The target is a B12-binding domain-containing protein from Planctomycetota, and the sequence shown may be only one domain of it. Domains of this family typically bind cobalamin, the vitamin B12 cofactor.

Target sequence: MKLIRSRRSRHRQLPETDSRRRGTGAARDRLGHSGHEPEGTDMNTDLFIESLFASLVSGNRNASRRLVETAIDHDISADTIAREVFWPTINNITTLYRQDQMTRLAQQYATRALGGLISQNQDRYEAKPARNRSICMFCGPNELDDLSARLIADLLEADGYEVTYGGGNIADDDIMAEVHERRPDVLLMFSSGGADAPGIRQLIDQIRGINAIPEMQIVVGGGIFNRAPGLAEEIGADLWATGPDDLMEQLEAYPEVRANLDERTVGRGKTTKAA

The site combines helical surface with flexible-looking loops. One helical stretch presents A197, P198, R201, Q202 and D205; another presents I224, R227, L231 and E234. R98 and Q99 lie at one edge, and the loop from T265 to K273 lies at another. The surface is therefore mixed: small greasy patches around P198, L231 and V266 sit among several basic residues and a few acidic ones.

The binder is a 94-residue minibinder built from helices.

Starting design: DDDDDDDDDFDIDDVEILIERMEAYLDNPNHPFKDPKLRQKLLRLVVILEIALFYIGQAKKAGDKKQVKAYKQQLYEFLPKALEVFNKLEELHS

Predicted starting complex, target first:
């Protein structure tokens, strides 16, 4: 995804003009709308992200805010900023920190400042009609998981879902009590780290063992699932997504998909035994 | 008896140390781009080993010796698969 909204048009790809509703280039535009956009647009997007990253990791809160204000002043939508600027920036910070290429202090500067920018963007989304689907959402224990999940929660709410976001570091018993009382359509959990997978698997096993809310879809996302395809199935999630765009597509396309627990590696051969 | 092998009964502590080495390899920025599908496979196998270790611990806390044995057998089945991938990645890196 790119921040490609600089309006420096170039020769065209829009012959019949602007008109044919080019807002269409739909299928491709969100991801690589390169038609009339000049190369300077891609360079401006990269420079913008680099400047924002630098201000975030250095703790320069005023510079970070002014950069986002500049994007708003150029009519860049909240949705575009979230998907093409904030999300990739979170991924970059997460990767650098995991690889020991960023200090804890720089990571905390960036996470705290970016959290503020995300909150300031929250009221700018165009709300879509209610979907009458509810999501209870939690995340892994580190601050970057919380940051990713907050952004996702905002985008889901704008897309018409009813979202309850509990954050990280919530005991499994409290999560289970919450979903059993609230009975959401979806339980959504985000995690960037592999160390969280056993705990997520245990929670899923407990929920399914009680079996009091069999219609609830269990959905996962986050960097560990992107880095280890197949892991979502191994922990018994019903659905997984690579990021915000994919999450919206998956939730809409596959509301009835459920896990095939017989395909898991650990615990293979376990079957329901009559009770 | 079966003197042919093996010491199939790895110490759980030794398995944990080995997992830490695989994770350190995977997070090392100097190993970023050789055979990305194989790296994804290794990470998946490492997390599967962590899940198995977690359930061994839970079964021990519950005193369920049959379950401990069953999860240990699964751990020892998957560990060689992870080692094979790890060794192949190390050869590609060197």
């Amino acid at each position: 995804m790119k921040l490609i909204r600089s309006r420096r048009s170039r020769h065209r790809q829009l012959p019949e003009t602007d008109s044919r509703r080019r807002g269409t280039g739909a299928a491709r535009d969100r991801l690589g709308h390169s038609g009339h956009e000049p190369e300077g647009t891609d360079m401006n997007t990269d420079l913008f992200i680099e400047s924002l990253f630098a201000s975030l990791v250095s703790g320069n809160r005023n510079a970070s805010r002014r950069l986002v204000e500049t994007a708003i002043d150029h009519d860049i939508s909240a949705d575009t900023i979230a998907r093409e600027v904030f999300w990739p920036t979170i991924n970059n910070i997460t990767t650098l920190y995991r690889q020991d290429q960023m200090t804890r202090l720089a990571q905390q500067y960036a996470t705290r400042a970016l959290g503020g920018l995300i909150s300031q963007n929250q009221d700018r989304y165009e709300a879509k009609p209610a979907r009458n689907r509810s999501i209870c959402m939690f995340c892994g224990p580190n601050e970057l998981d919380d940051l990713s999940a907050r952004l996702i929660a905002d985008l889901l709410e704008a897309d018409g879902y009813e979202v309850t976001y509990g954050g990280g570091n919530i005991a499994d018993d409290d999560i289970m009590a919450e979903v059993h009382e609230r009975r959401p359509d979806v339980l959504l959990m985000f995690s960037s780290g592999g160390a969280d997978a056993p705990g997520i698997r245990q929670l899923i096993d407990q929920i399914r063992g009680i079996n009091a809310i069999p219609e609830m879809q269990i959905v996962v996302g986050g960097g560990i699932f992107n880095r280890a395809p197949g892991l979502a199935e191994e922990i018994g999630a019903d659905l997984w997504a690579t990021g915000p765009d994919d999450l919206m597509e998956q939730l809409e396309a596959y509301p009835e998909v459920r896990a095939n627990l017989d395909e898991r590696t650990v615990g293979r051969g376990k079957t329901t035994k009559a009770a | 008896d079966d003197d042919d092998d093996d010491d199939d009964d790895f110490d759980i502590d030794d398995v944990e140390i080995l997992i830490e080495r695989m994770e350190a390899y995977l997070d090392n920025p100097n190993h970023p781009f050789k055979d990305p599908k194989l790296r994804q496979k290794l990470l998946r196998l490492v997390v599967i080993l962590e899940i198995a270790l977690f359930y061994i611990g839970q079964a021990k806390k519950a005193g369920d010796k049959k379950q401990v044995k069953a999860y240990k057998q699964q751990l020892y089945e998957f560990l060689p698969k992870a080692l094979e991938v790890f060794n192949k990645l190390e050869e590609l890196h060197s």

Helix 2 of the binder supplies most of the contacts. Its I51 rests against P198 and V266, V47 against L231, and Y55 against R201, with an H-bond to D205. On helix 1, D27 forms a salt bridge with the target's R98. On helix 3, Q74 and F78 meet the 265–267 loop. Each step below is compared with the running best, the most favorable design so far. All structures here are modelled, and every change in binding is a computed forecast, not a laboratory measurement.

### Step 1: R44L

The substitution R44L, in the middle of helix 2, is predicted to bind better than the starting design, and it becomes the running best. In the start, binder R44 lies against the target's G230 only. L44 keeps that contact and adds L231. A plausible reason is that an uncharged, greasy side chain suits the neighboring leucine better than arginine does.

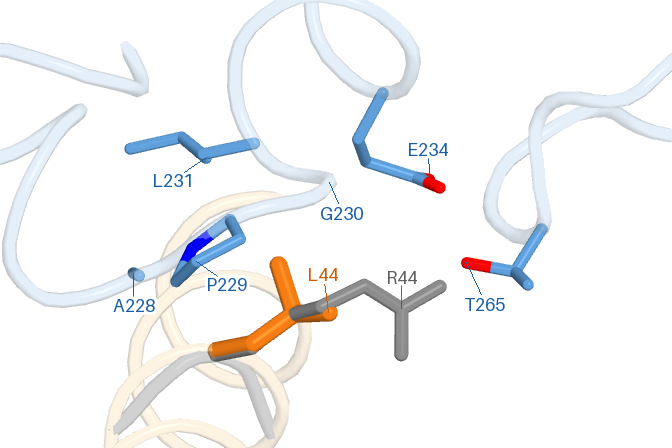
Close-up of R44L, with the old side chain gray, the new one orange and target residues including G230, L231 and E234 blue. In every panel, a dashed line is a polar contact in that particular model; the text goes by what most predictions agree on, which may be fewer bonds.

### Step 2: Q74P

On helix 3, Q74P is predicted to be tolerated, with no clear gain or loss, so the running best stays as it is. The Q74 side chain H-bonds to the backbone of the target's G267. P74 cannot replace that bond, but it rests against V266, and binder A52 also reaches V266. The new nonpolar contacts may offset the lost H-bond. Proline is often disruptive within a helix, so this forecast deserves some caution.

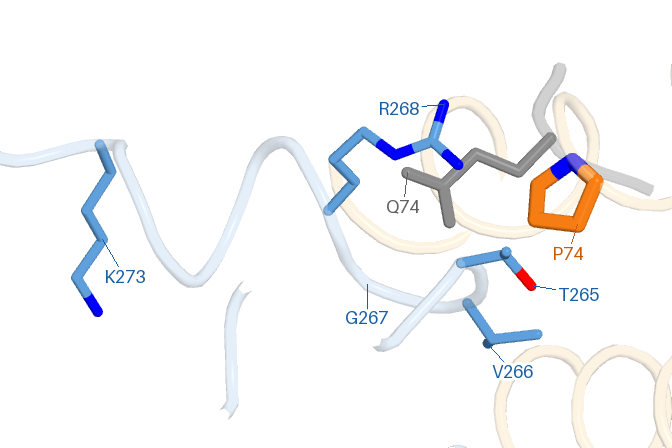
Close-up of Q74P beside target residues T265, V266, G267, R268 and K273.

### Step 3: D27N

D27N, on helix 1, leaves predicted affinity about level, and the running best is retained. D27 forms a salt bridge with the target's R98; N27 has no charge to pair with it and only grazes R98 and Q99. The loss of this charge pair would ordinarily be expected to hurt. That it has little predicted effect suggests the pair contributes modestly here.

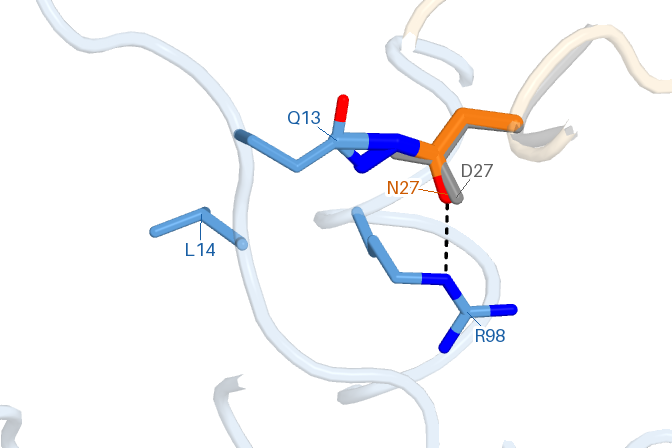
Close-up of D27N near target residues Q13, L14 and R98, with the old binder laid onto the new pose.

### Step 4: F33Y

In the loop before helix 2, F33Y has a predicted effect close to neutral, and the running best does not change. F33 has no steady contact with the target, and Y33 makes only a glancing one with Q99. The added hydroxyl probably finds too little of the target to matter.

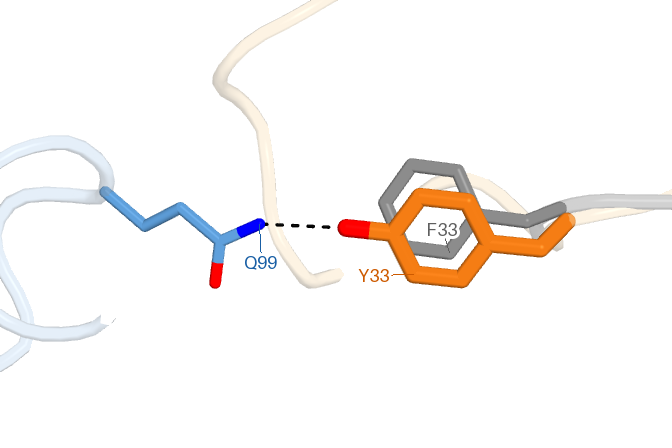
Close-up of F33Y beside target residue Q99, with the old binder laid onto the new pose.

### Step 5: L43Q with I56V

Two helix 2 substitutions, L43Q and I56V, are made together. The pair is predicted to bind about as well as the running best, which is kept. L43 lies against the target's I224, R227 and A228, and Q43 covers the same three residues. Neither I56 nor V56 has a steady target contact. Nearby, L44 gains A228, V47 gains I224 and A52 gains V266. Glutamine is polar but long enough to span this mixed patch, which may be why the exchange costs little.

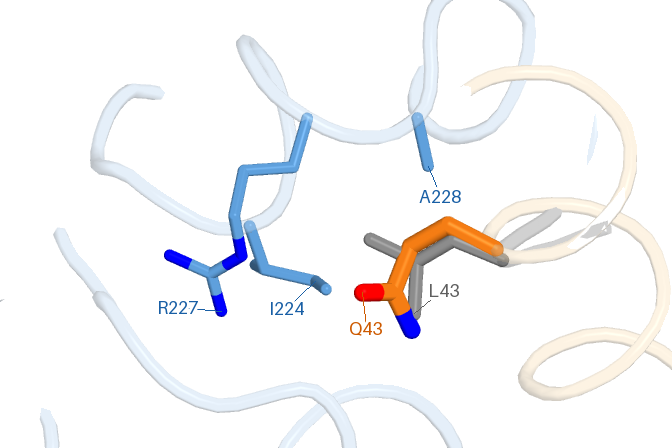
Close-up of L43Q beside target residues I224, R227 and A228, with the old binder laid onto the new pose.

### Step 6: L44M with E50Q

L44M and E50Q, both on helix 2, are combined here. The double variant is predicted to bind far more weakly, and the running best stands. The contacts do not explain so large a drop: M44 touches G230 and L231 as L44 does, and adds A228 and E234. At position 50, both glutamate and glutamine only brush G194, A195 and P198. Because the substitutions arrive together, the loss cannot be assigned to either one.

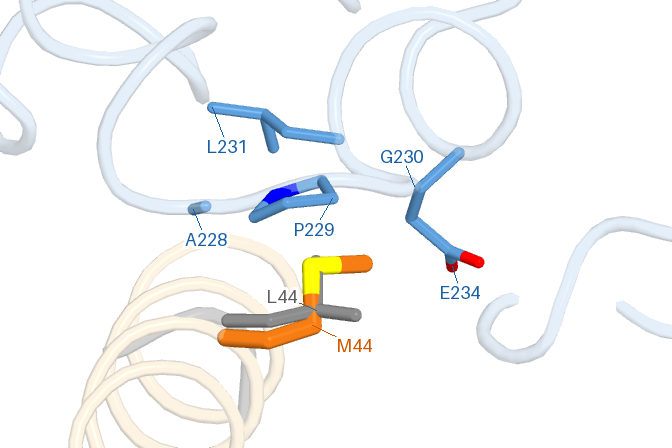
Close-up of L44M beside target residues A228, P229, G230, L231 and E234.

### Step 7: Q73S

Q73S, on helix 3, is predicted to make no appreciable difference, so the running best carries on. Neither Q73 nor the shorter S73 has a steady contact with the target. An H-bond between binder Q58 and the target's Q202 appears elsewhere, without a visible benefit in the prediction. The simplest reading is that position 73 contributes little in this pose.

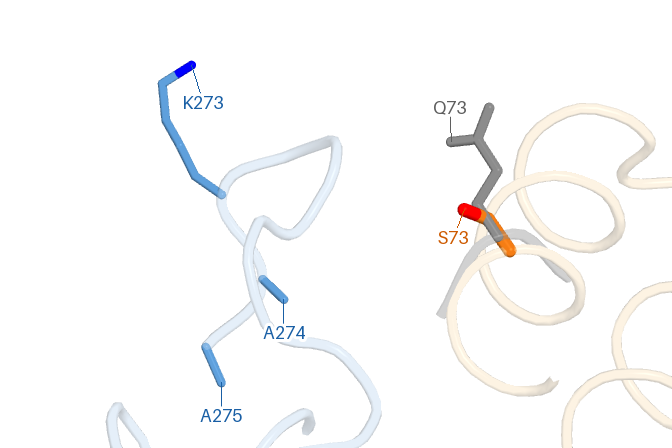
Close-up of Q73S near target residues K273, A274 and A275.

### Step 8: L43Q with F78K

L43Q returns, now joined by F78K on helix 3. Together they are predicted to bind more tightly, and both are carried forward in a new running best. Q43 again covers I224, R227 and A228. F78 lies against T265 and V266; K78 keeps both contacts and adds a side-chain H-bond to the backbone of T265. Lysine has a hydrocarbon stretch as well as a polar end, which may suit this loop. Since L43Q with I56V was roughly neutral, F78K is the likelier source of the gain, but it is never tested alone.

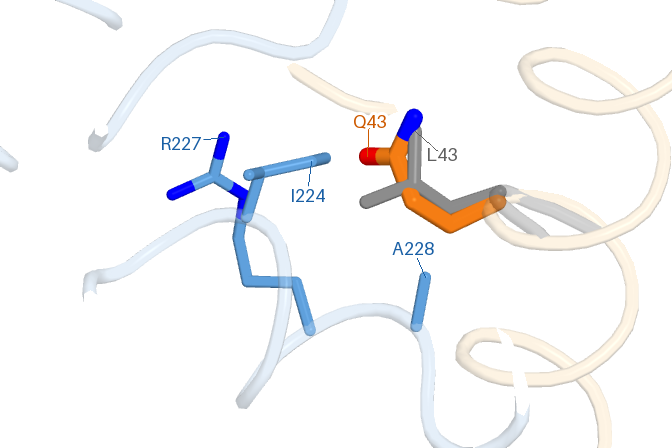
Close-up of L43Q beside target residues I224, R227 and A228.

### Step 9: I51N

I51N, at the center of helix 2, is predicted to be severely damaging, and the running best remains. I51 sits against the target's P198 and V266, two nonpolar side chains. The model does not place N51 reliably, so its new contacts cannot be described. The likely problem is a polar amide where the surroundings call for a greasy side chain.

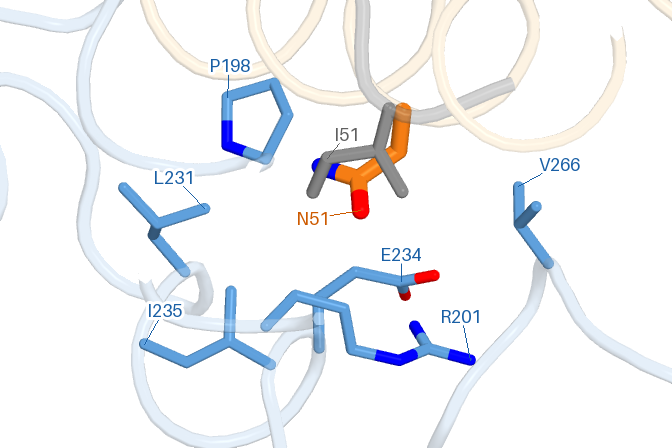
Close-up of I51N near target residues P198, R201, L231, E234, I235 and V266, with the variant laid onto the earlier design's pose.

### Step 10: Y55D

One turn further along helix 2, Y55D is predicted to be tolerated at about the same affinity, and the running best is unchanged. Y55 lies against R201 and H-bonds to both R201 and D205. D55 gives up the D205 bond and the tyrosine's packing, but forms a salt bridge with R201. That opposite-charge pairing may compensate for the lost contacts. Around V266, I48 and Q74 move into contact while A52 moves out.

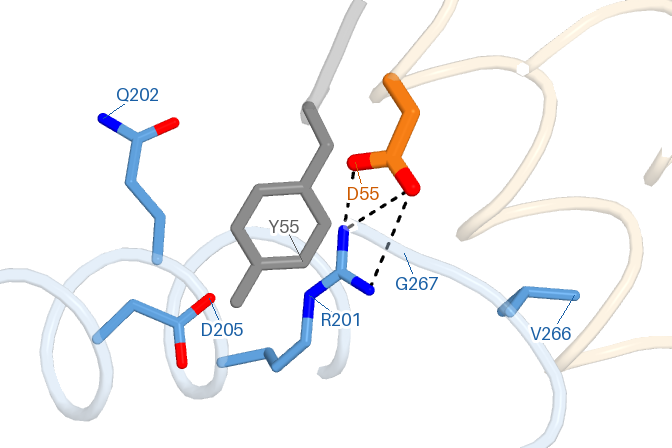
Close-up of Y55D beside target residues R201, Q202, D205, V266 and G267.

### Step 11: F54A with Q74E

F54A on helix 2 and Q74E on helix 3 are introduced together. Predicted affinity holds roughly steady, and neither is carried forward. A54 keeps P198 but loses Q202. E74 gives up K270, rests against V266 and H-bonds to the backbone of G267, R268 and G269. The whole pose shifts as well: Y55 loses its H-bond to R201 and E77 its H-bond to T272, while I51 gains A197. With so many changes at once, the separate effects cannot be untangled.

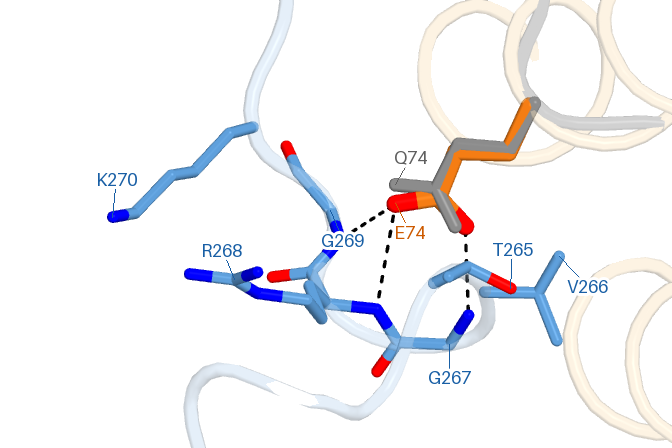
Close-up of Q74E beside target residues T265 to K270, with the old binder laid onto the new pose.

### Step 12: Q40L with L44F

Q40L and L44F, one turn apart on helix 2, form the next pair. It is predicted to bind worse, so the running best is kept. L40 retains P229 and adds R227, while F44 touches the same A228, G230 and L231 as L44. On helix 3, Q74 loses K270 and E77 loses its H-bond to T272. Phenylalanine's bulk may fit poorly at position 44, but the pairing with Q40L leaves that unproven.

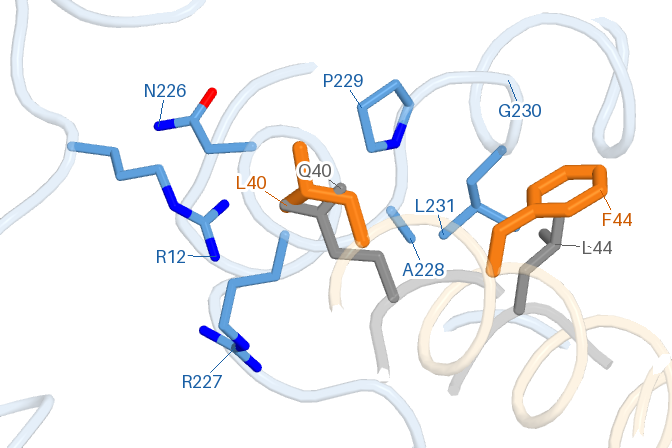
Close-up of L44F and Q40L near target residues including R227, P229, G230 and L231.

### Step 13: E50D

E50D, on helix 2, is predicted to be neutral, and the running best holds. E50 lightly touches G194, A195 and P198; the shorter D50 reaches only P198, and just faintly. Such slight contact probably leaves little to lose. The result makes position 50 a less obvious culprit for the drop in step 6, although aspartate keeps the negative charge that glutamine removes.

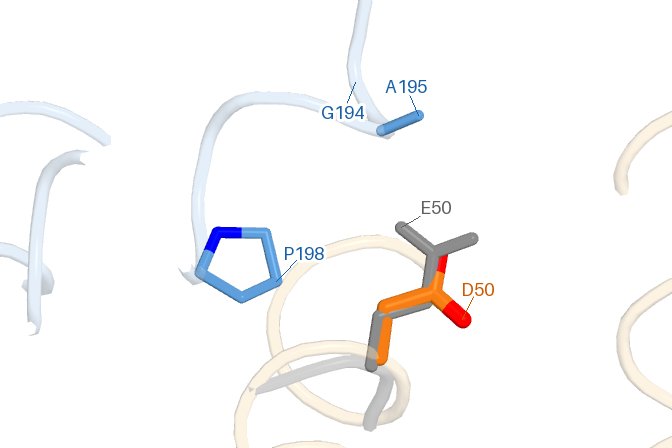
Close-up of E50D beside target residues G194, A195 and P198.

### Step 14: F54N

F54N revisits helix 2 on its own, and its predicted effect is again negligible; the running best is not replaced. N54 still meets P198 but no longer Q202, just as A54 did. The aromatic ring therefore seems dispensable at this position. Elsewhere Q40 gains R227 and I51 gains A197, while E77 loses its H-bond to T272.

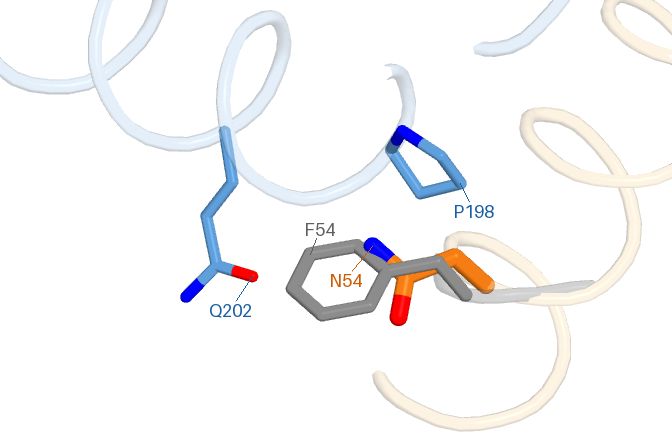
Close-up of F54N beside target residues P198 and Q202.

### Step 15: R39M with L44I

R39M and L44I change two helix 2 positions at once. The combination is predicted to be strongly damaging, and the running best survives. R39 sits near the target's R98, a like charge, so its removal might have been expected to help; M39 has no steady contact. I44 touches the same three residues as L44. Y55 loses its H-bond to R201, Y71 loses G267 and E77 loses its H-bond to T272. These losses do not show which substitution is responsible.

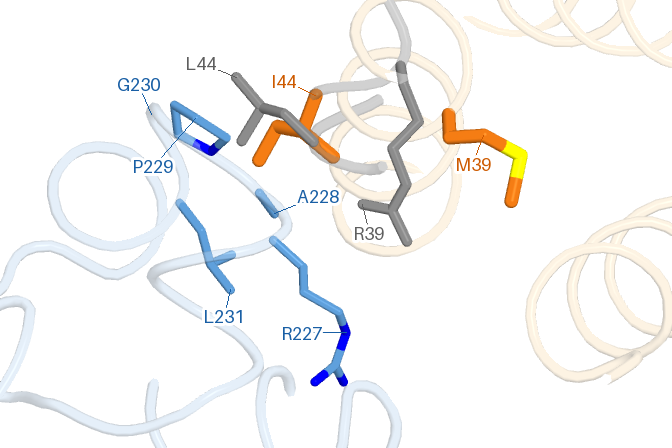
Close-up of L44I and R39M near target residues R227, A228, P229, G230 and L231.

### Step 16: E77K

E77K, on helix 3, leaves predicted binding essentially level, and the running best is unaltered. E77 packs against T272 and H-bonds to it, whereas K77 has no steady contact. The T272 interaction thus appears to add little. Y55 gains G267 and Y71 gains R268, which may soften the loss.

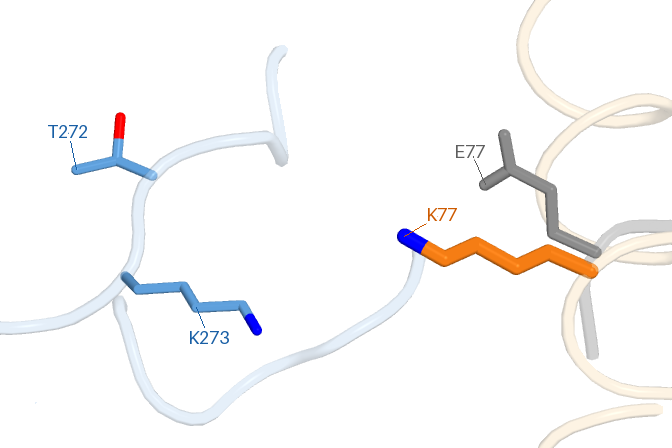
Close-up of E77K beside target residues T272 and K273.

### What this target wants from a binder

The overall best design is the one reached at step 8. It carries R44L, L43Q and F78K, and is predicted to bind far better than the start.

Final design: DDDDDDDDDFDIDDVEILIERMEAYLDNPNHPFKDPKLRQKLQLLVVILEIALFYIGQAKKAGDKKQVKAYKQQLYEKLPKALEVFNKLEELHS

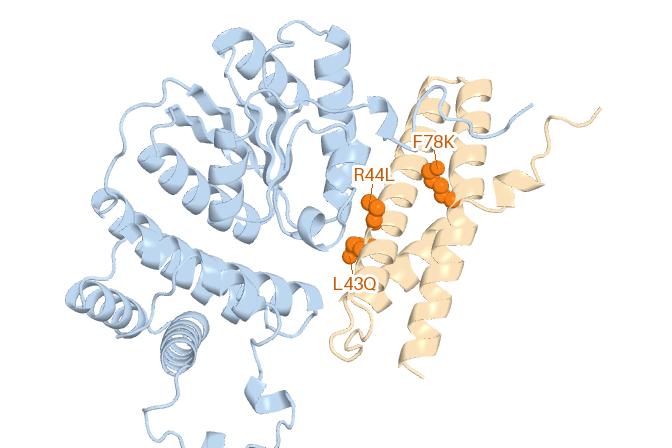
The whole final complex, with the target pale blue, the binder pale orange and the side chains that differ from the start as orange spheres.

The predictions favor a greasy core on helix 2. Position 51 needs a nonpolar side chain against P198 and V266; asparagine there is the clearest single change to avoid. Position 44 favors leucine beside G230 and L231. It outperforms arginine directly, while methionine, phenylalanine and isoleucine all appear in weaker designs, though each came with a second substitution.

Around this core, polarity is acceptable. Glutamine at 43 can cover I224, R227 and A228, and lysine at 78 is favored beside T265 and V266, with the doubt that its gain came alongside L43Q. At 55, either tyrosine or an acid can engage R201.

Other positions look forgiving: 27, 33, 50, 54, 73, 74 and 77 each accept at least one replacement at little predicted cost, so a visible contact is not proof of an important one. P29, V47, I48 and Y71 also touch the target but are never varied, so their importance remains open. The predictions favor protecting I51 and L44 first, and changing position 44 alone before blaming or crediting any partner.